The target is a bacterial HPr domain-containing protein, and the sequence shown may be a single domain of it: MTSKEFVIINPTGFHTRPIRALVDTATDDYPDCEVKIIKGDRSINGKSLIHMLTLGVKYQDKITVEVTGAREVEALDRLGAYLEAIYKE

The site is a largely helical surface with adjoining loops. The binder is an 81-residue minibinder that starts as: GESPVDLLERGIGDLIELVRDNAFNSPEVRRLKREYIARFRAAAERAKGIRTSRQYERVADRAERDIHRFGRLVDEVRRRQ

Computed backbone of the complex, before any changes:
């Protein structure tokens, strides 16, 4: 198991399109890994689109990504990149 | 802030956005979009009556199944064309 905490630096938060991209990557590219997303006292499956969308992730929120599996380090790096990316409008 | 039910309603609204934003727009896919937007609107209305965590999870689980089914049906149409 590996984990990392991310602070959301996008002023618009972490919204629908990056969320779908993260969920698709976790589901399609890392079937061998379990992905948990933690915000405060909530812990949800990072492969569940509806639960990811209902987290309400906003600017400056702290989000922990926890990955367990054979490729957990690679997966954490790729999934974390979605949280760190700056999205232009 | 926002209650868990309010966040679920907003998440269902985001699913509607994802359905609308699907780039494939053949006549058959447009019909699927209309059908699934209606399903998600009905889900959002059901969310307003949630009183228990079991009710919450039933609405969330159904929405999850519906968005995955929408994706599979769109993919099937694309493969036929």
């Amino acid at each position: 198991m590996t984990s990392k905490e991310f602070v959301i630096i996008n002023p618009t938060g972490f919204h629908t399109r990056p969320i779908r991209a993260l969920v698709d990557t976790a589901t399609d590219d890392y079937p061998d890994c379990e992905v948990k997303i933690i915000k405060g006292d909530r812990s949800i499956n990072g492969k569940s689109l509806i639960h990811m969308l209902t987290l309400g992730v906003k600017y400056q929120d702290k989000i922990t990504v926890e990955v367990t599996g054979a490729r957990e380090v690679e997966a954490l790096d790729r999934l974390g990149a979605y949280l760190e990316a700056i999205y232009k409008e | 802030g926002e209650s868990p039910v309010d966040l679920l309603e907003r998440g269902i609204g985001d699913l509607i956005e994802l359905v609308r934003d699907n780039a494939f727009n053949s006549p058959e896919v447009r019909r699927l979009k209309r059908e699934y937007i209606a399903r998600f609107r009905a889900a959002a209305e059901r969310a307003k009556g949630i009183r228990t965590s079991r009710q919450y999870e039933r609405v969330a689980d159904r929405a999850e199944r519906d968005i995955h089914r929408f994706g599979r049906l769109v993919d099937e149409v694309r493969r036929r064309q």

On the target, the site includes Thr16, Arg17, Arg20 and much of the stretch from Lys47 to Gly56, faced by binder helices 1 and 3. All complexes are modelled, and the binding outcomes are predicted from them rather than measured. Each candidate is made from and compared with the reference, the best design so far.

Candidate 1, Ala60Tyr, replaces a helix 3 alanine resting against target Ile50. Predicted affinity stands far below that of the reference. No reliable complex emerges; the ring may be too large for this position.

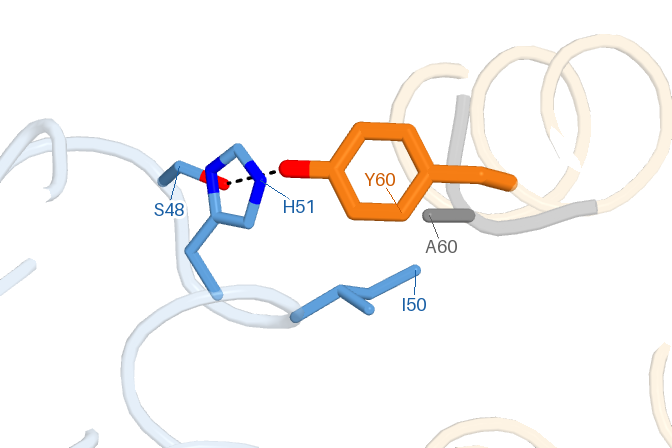
Ala60Tyr with target Ser48, Ile50 and His51; the old side chain is gray, the new one orange and target residues blue. Here and below, any dashes link polar atoms that lie close in one sampled model; the discussion ignores those that don't recur across predictions.

Candidate 2 is Leu15Phe + Tyr56Leu + Ala60Glu. Leu15 in helix 1 contacts target Leu49, Ile50 and Leu53, while Tyr56 grazes Thr54 and Ala60 meets Ile50. The target is expected to find this a much looser partner. Its placement is uncertain, and bulk or charge at the hydrophobic patch could be responsible.

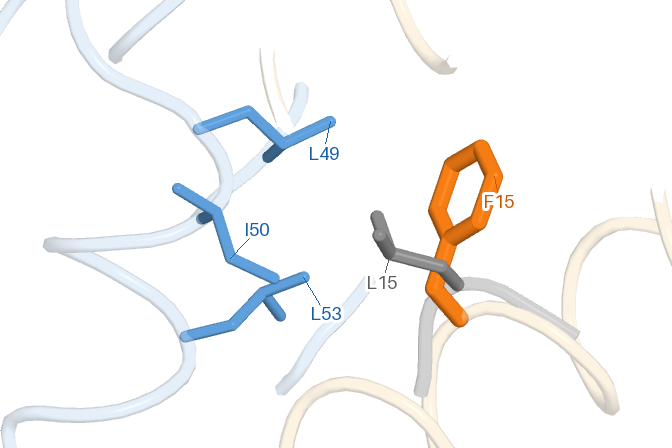
Leu15Phe with target Leu49, Ile50 and Leu53.

Candidate 3, Gly11Ala, alters a helix 1 glycine that only brushes target Ile50, Leu53 and Thr54. The variant is predicted to show stronger binding and becomes the reference. Ala11 settles against Leu53 and Thr54, although binder Leu8 loses Thr54. The methyl probably fills a small gap and may steady the helix.

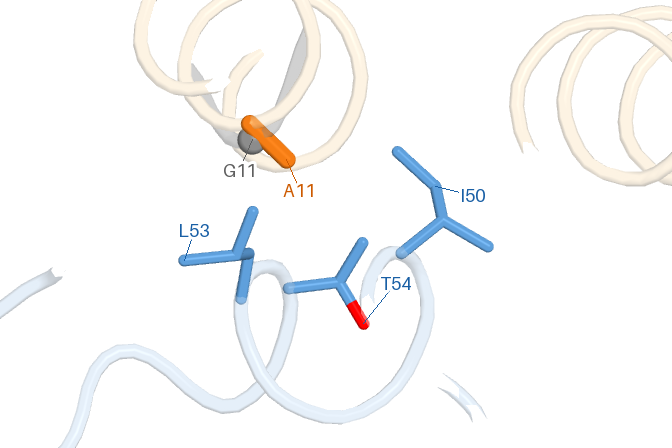
Gly11Ala with target Ile50, Leu53 and Thr54.

Candidate 4, Ala60Phe, enlarges the alanine beside target Ile50. The change loosens modelled binding. Phe60 reaches target Ile50, His51 and Thr54, but binder Glu64 loses its packing against Ser48 and its hydrogen bonds to the Leu49 and Ile50 backbone. The ring seems to gain contact by displacing a more valuable polar anchor.

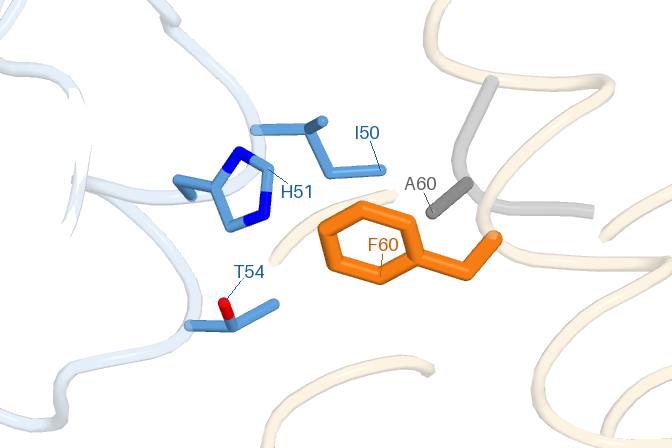
Ala60Phe with target Ile50, His51 and Thr54.

Candidate 5, Leu18Asn, replaces a helix 1 leucine lying against target Thr16 and Arg20. Its computed affinity trails that of the reference by a wide margin. Asn18 keeps only Arg20, and the salt bridge from binder Asp21 to target Arg17 disappears, though Leu8 regains target Thr54. A short polar group probably covers this surface poorly.

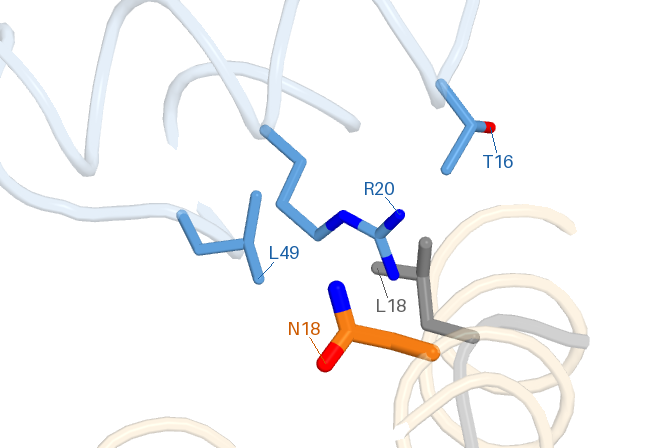
Leu18Asn with target Thr16, Arg20 and Leu49.

Candidate 6 is Asp14Leu + Arg65Pro + Gln81Arg. Asp14 in helix 1 hydrogen-bonds to target Thr16 and touches Leu53; the other two make no lasting target contact. Carrying these changes, the binder is predicted to attach much less firmly. No dependable pose results. Proline may disrupt helix 3, but its effect is not isolated.

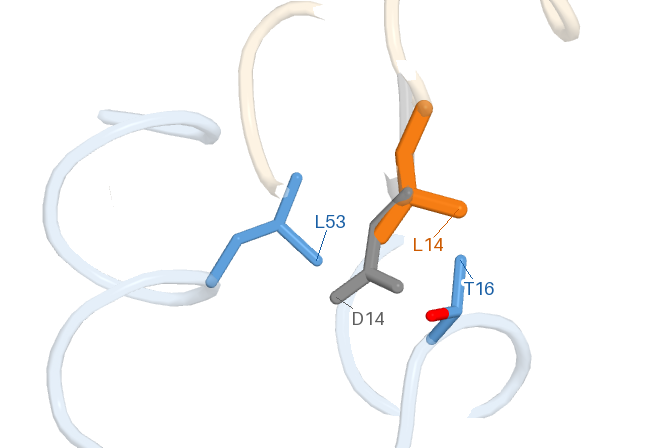
Asp14Leu with target Thr16 and Leu53.

Candidate 7 is Leu7Gln + Ala11Thr + Glu64Gln. Leu7 skims target Thr54, Ala11 meets Leu53 and Thr54, and Glu64 hydrogen-bonds to Ser48 and the Leu49 and Ile50 backbone. Predicted affinity falls far below that of the reference. The complex is unresolved; one possibility is that neutral glutamine suits those backbone amides less well than a carboxylate.

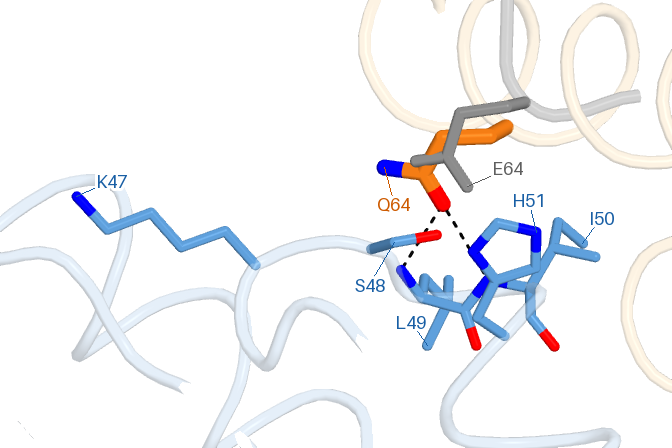
Glu64Gln with target Lys47 through His51.

Candidate 8, Leu7Ala, shortens the helix 1 leucine that skims target Thr54. The target is expected to find this a tighter partner, and the change is kept. Ala7 sits against Thr54, binder Arg10 gains hydrogen bonds to the target backbone at Leu53 and Thr54, and Glu64 adds packing against Leu49. The smaller side chain plausibly allows a closer approach.

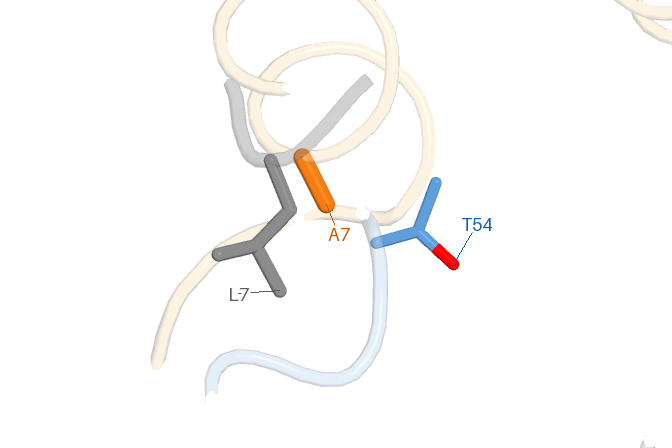
Leu7Ala with target Thr54.

Candidate 9 is Ala7Tyr + Leu18Gln + Ala63Trp. Ala7 contacts target Thr54, Leu18 contacts Thr16, and Ala63 in helix 3 scarcely reaches Ile50. The variant is predicted to bind far more weakly than the reference. It finds no convincing position, perhaps because two aromatic rings crowd a close interface.

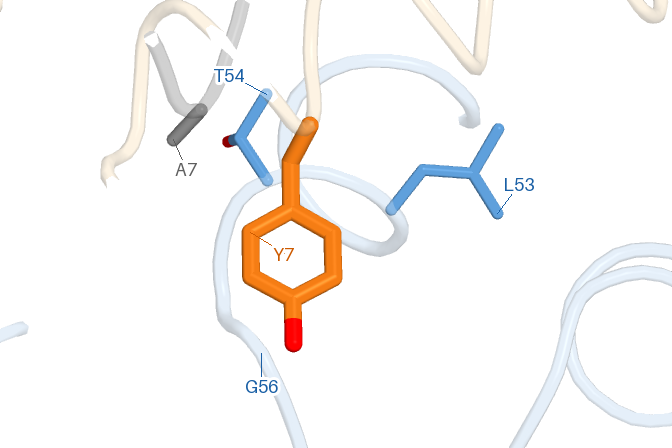
Ala7Tyr with target Leu53, Thr54 and Gly56.

Candidate 10 is Ala11Arg + Leu18Phe + Glu64Asp. Ala11 abuts target Leu53 and Thr54, Leu18 meets Thr16, and Glu64 engages Ser48 through Ile50. Together the changes greatly loosen modelled binding. No trustworthy contacts emerge, but arginine may be too large and aspartate too short.

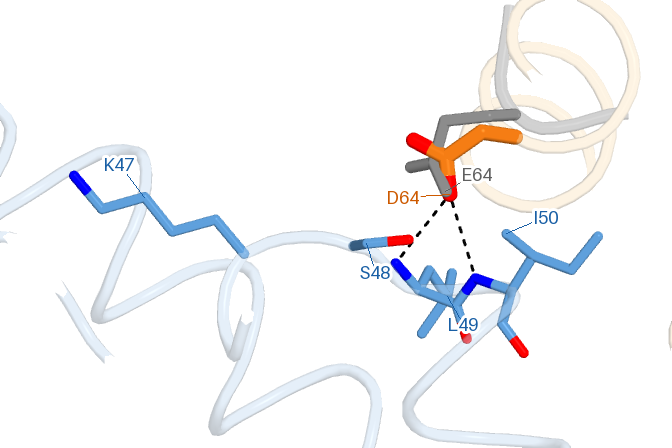
Glu64Asp with target Lys47 through Ile50.

Candidate 11 is Arg10His + Ala11Ser + Leu15Lys. Arg10 and Ala11 engage target Leu53 and Thr54, and Leu15 covers Leu49, Ile50 and Leu53. Computed affinity lags far behind that of the reference. The pose is uncertain; burying lysine's charge in the hydrophobic patch is one plausible cost.

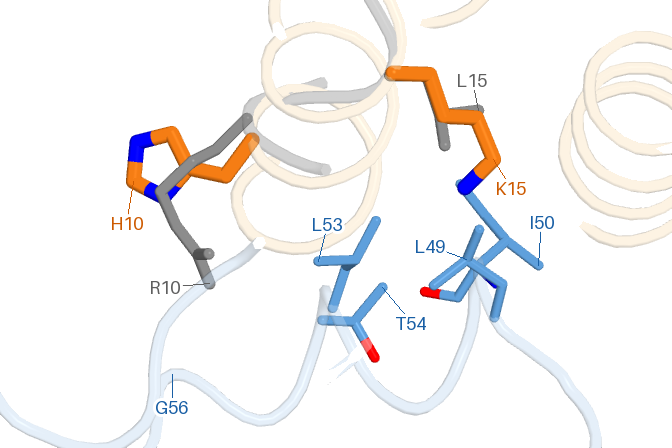
Arg10His + Leu15Lys, laid onto the earlier design's pose, with target Leu49, Ile50, Leu53 and Thr54.

Candidate 12, Leu8Ser, replaces a helix 1 leucine touching target Ile50. With it, the binder is expected to attach much less firmly. Ser8 makes no lasting contact and Ala7 loses target Thr54, while binder Tyr56 picks up His51 and Thr54. These gains apparently cannot replace the hydrophobic cover on Ile50.

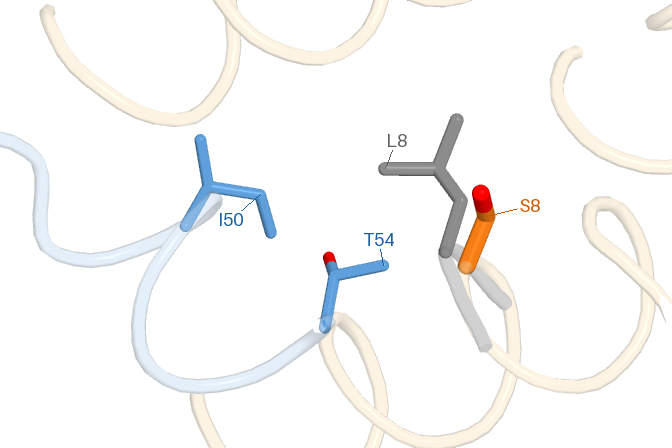
Leu8Ser with target Ile50 and Thr54.

Candidate 13, Asp14Tyr, alters an aspartate that in this reference leans on target Leu53. Predicted affinity stands below that of the reference. Tyr14 touches Thr16 and Leu53, and binder Ala60 gains Ile50, while Glu64 loses packing against Leu49. These contacts do not clearly explain the result.

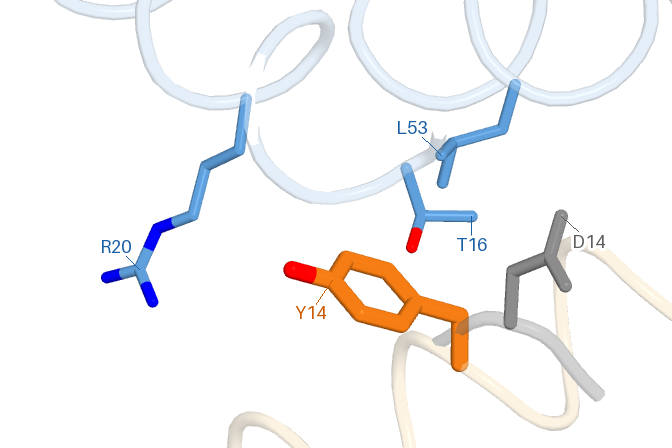
Asp14Tyr with target Thr16, Arg20 and Leu53.

Candidate 14, Gly1Ser + Ala44Ile + Gly71Asp, changes residues at the N-terminus, in helix 2 and in helix 3, none in steady contact with the target. The target is predicted to find this a tighter partner, and all three changes are carried forward. Asp71 forms a salt bridge with target Arg20, and Ala60 gains contact with Ile50; Ser1 and Ile44 stay off the interface. The charge pair is a plausible contributor, but no variant isolates it.

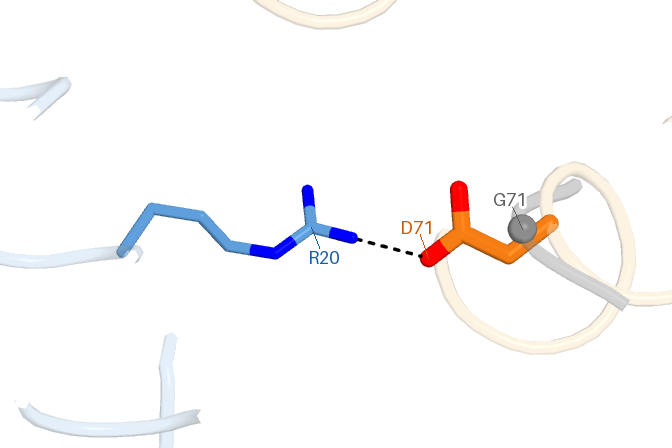
Gly71Asp with target Arg20.

Candidate 15, Asp14Pro, replaces the aspartate that now hydrogen-bonds to target Thr16 and touches both it and Leu53. The variant is expected to show weaker binding than the reference. Pro14 keeps the packing without the hydrogen bond, binder Glu57 loses its bond to target His51, and Ala60 leaves Ile50. Proline may also distort helix 1.

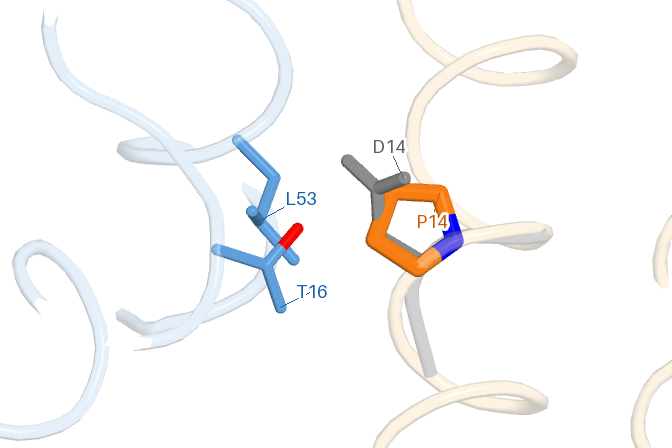
Asp14Pro with target Thr16 and Leu53.

Candidate 16 is Leu15Phe + Tyr56Gln + Glu57Tyr. Leu15 spans target Leu49, Ile50 and Leu53, Tyr56 grazes Thr54, and Glu57 hydrogen-bonds to His51. The combination loosens predicted binding. Phe15 retains only Leu49, and Gln56 and Tyr57 make no steady contact. Target Ile50 trades binder Leu8 and Ala60 for Ala63 and Ile67, suggesting a shifted fit that cannot be assigned to one change.

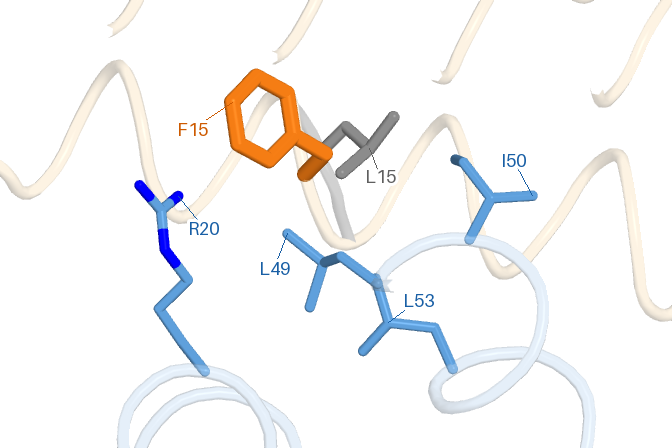
Leu15Phe with target Arg20, Leu49, Ile50 and Leu53.

Candidate 17 is Asp14Asn + Leu15Asp + Glu64Tyr. Asp14 bonds to target Thr16, Leu15 covers the hydrophobic patch, and Glu64 bonds to Ser48 and the adjoining backbone. Computed affinity falls far short of the reference's. No credible complex forms, perhaps because hydrophobic packing and the polar anchor are disturbed together.

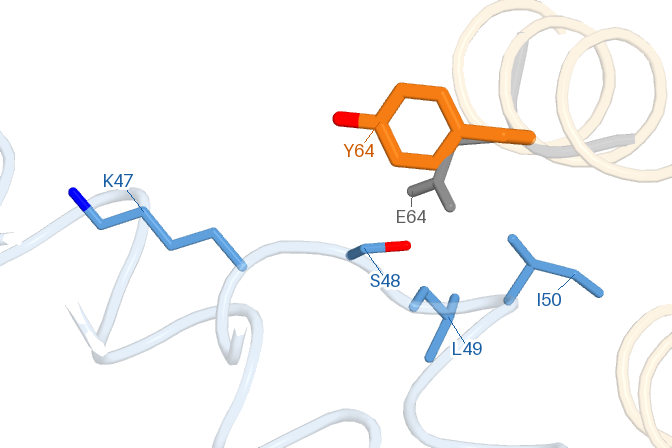
Glu64Tyr, laid onto the earlier design's pose, with target Lys47 through Ile50.

The best design overall is candidate 14, which is predicted to bind far better than the start and has a confidently modelled interface. It carries Gly1Ser + Leu7Ala + Gly11Ala + Ala44Ile + Gly71Asp: SESPVDALERAIGDLIELVRDNAFNSPEVRRLKREYIARFRAAIERAKGIRTSRQYERVADRAERDIHRFDRLVDEVRRRQ

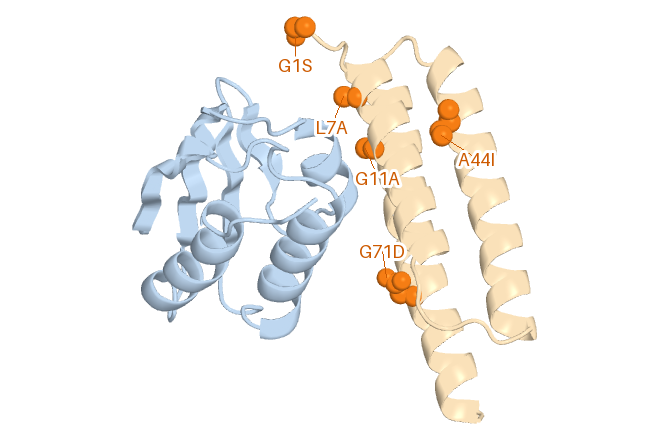
The final complex, with the target pale blue, the binder pale orange and side chains that differ from the start as orange spheres.

The predictions favor a binder that covers target Leu49, Ile50 and Leu53 with aliphatic side chains, here Leu8, Leu15 and Ile67, and extends Leu18 over target Thr16 and Arg20. Alanine is favored at binder positions 7, 11 and 60, where the helices pass close to the target.

Around this core, the favored design keeps Glu64 bonded to target Ser48 and the neighboring backbone, Arg10 to the Leu53 and Thr54 backbone, Asp14 to Thr16, and Glu57 to His51. Binder Asp21 and Asp71 pair with target Arg17 and Arg20, respectively. Single changes argue against aromatic rings at binder position 60, small polar residues at 8 and 18, and tyrosine or proline at 14. Replacing Leu15 or Glu64 also appears unfavorable, although that evidence comes only from combined changes.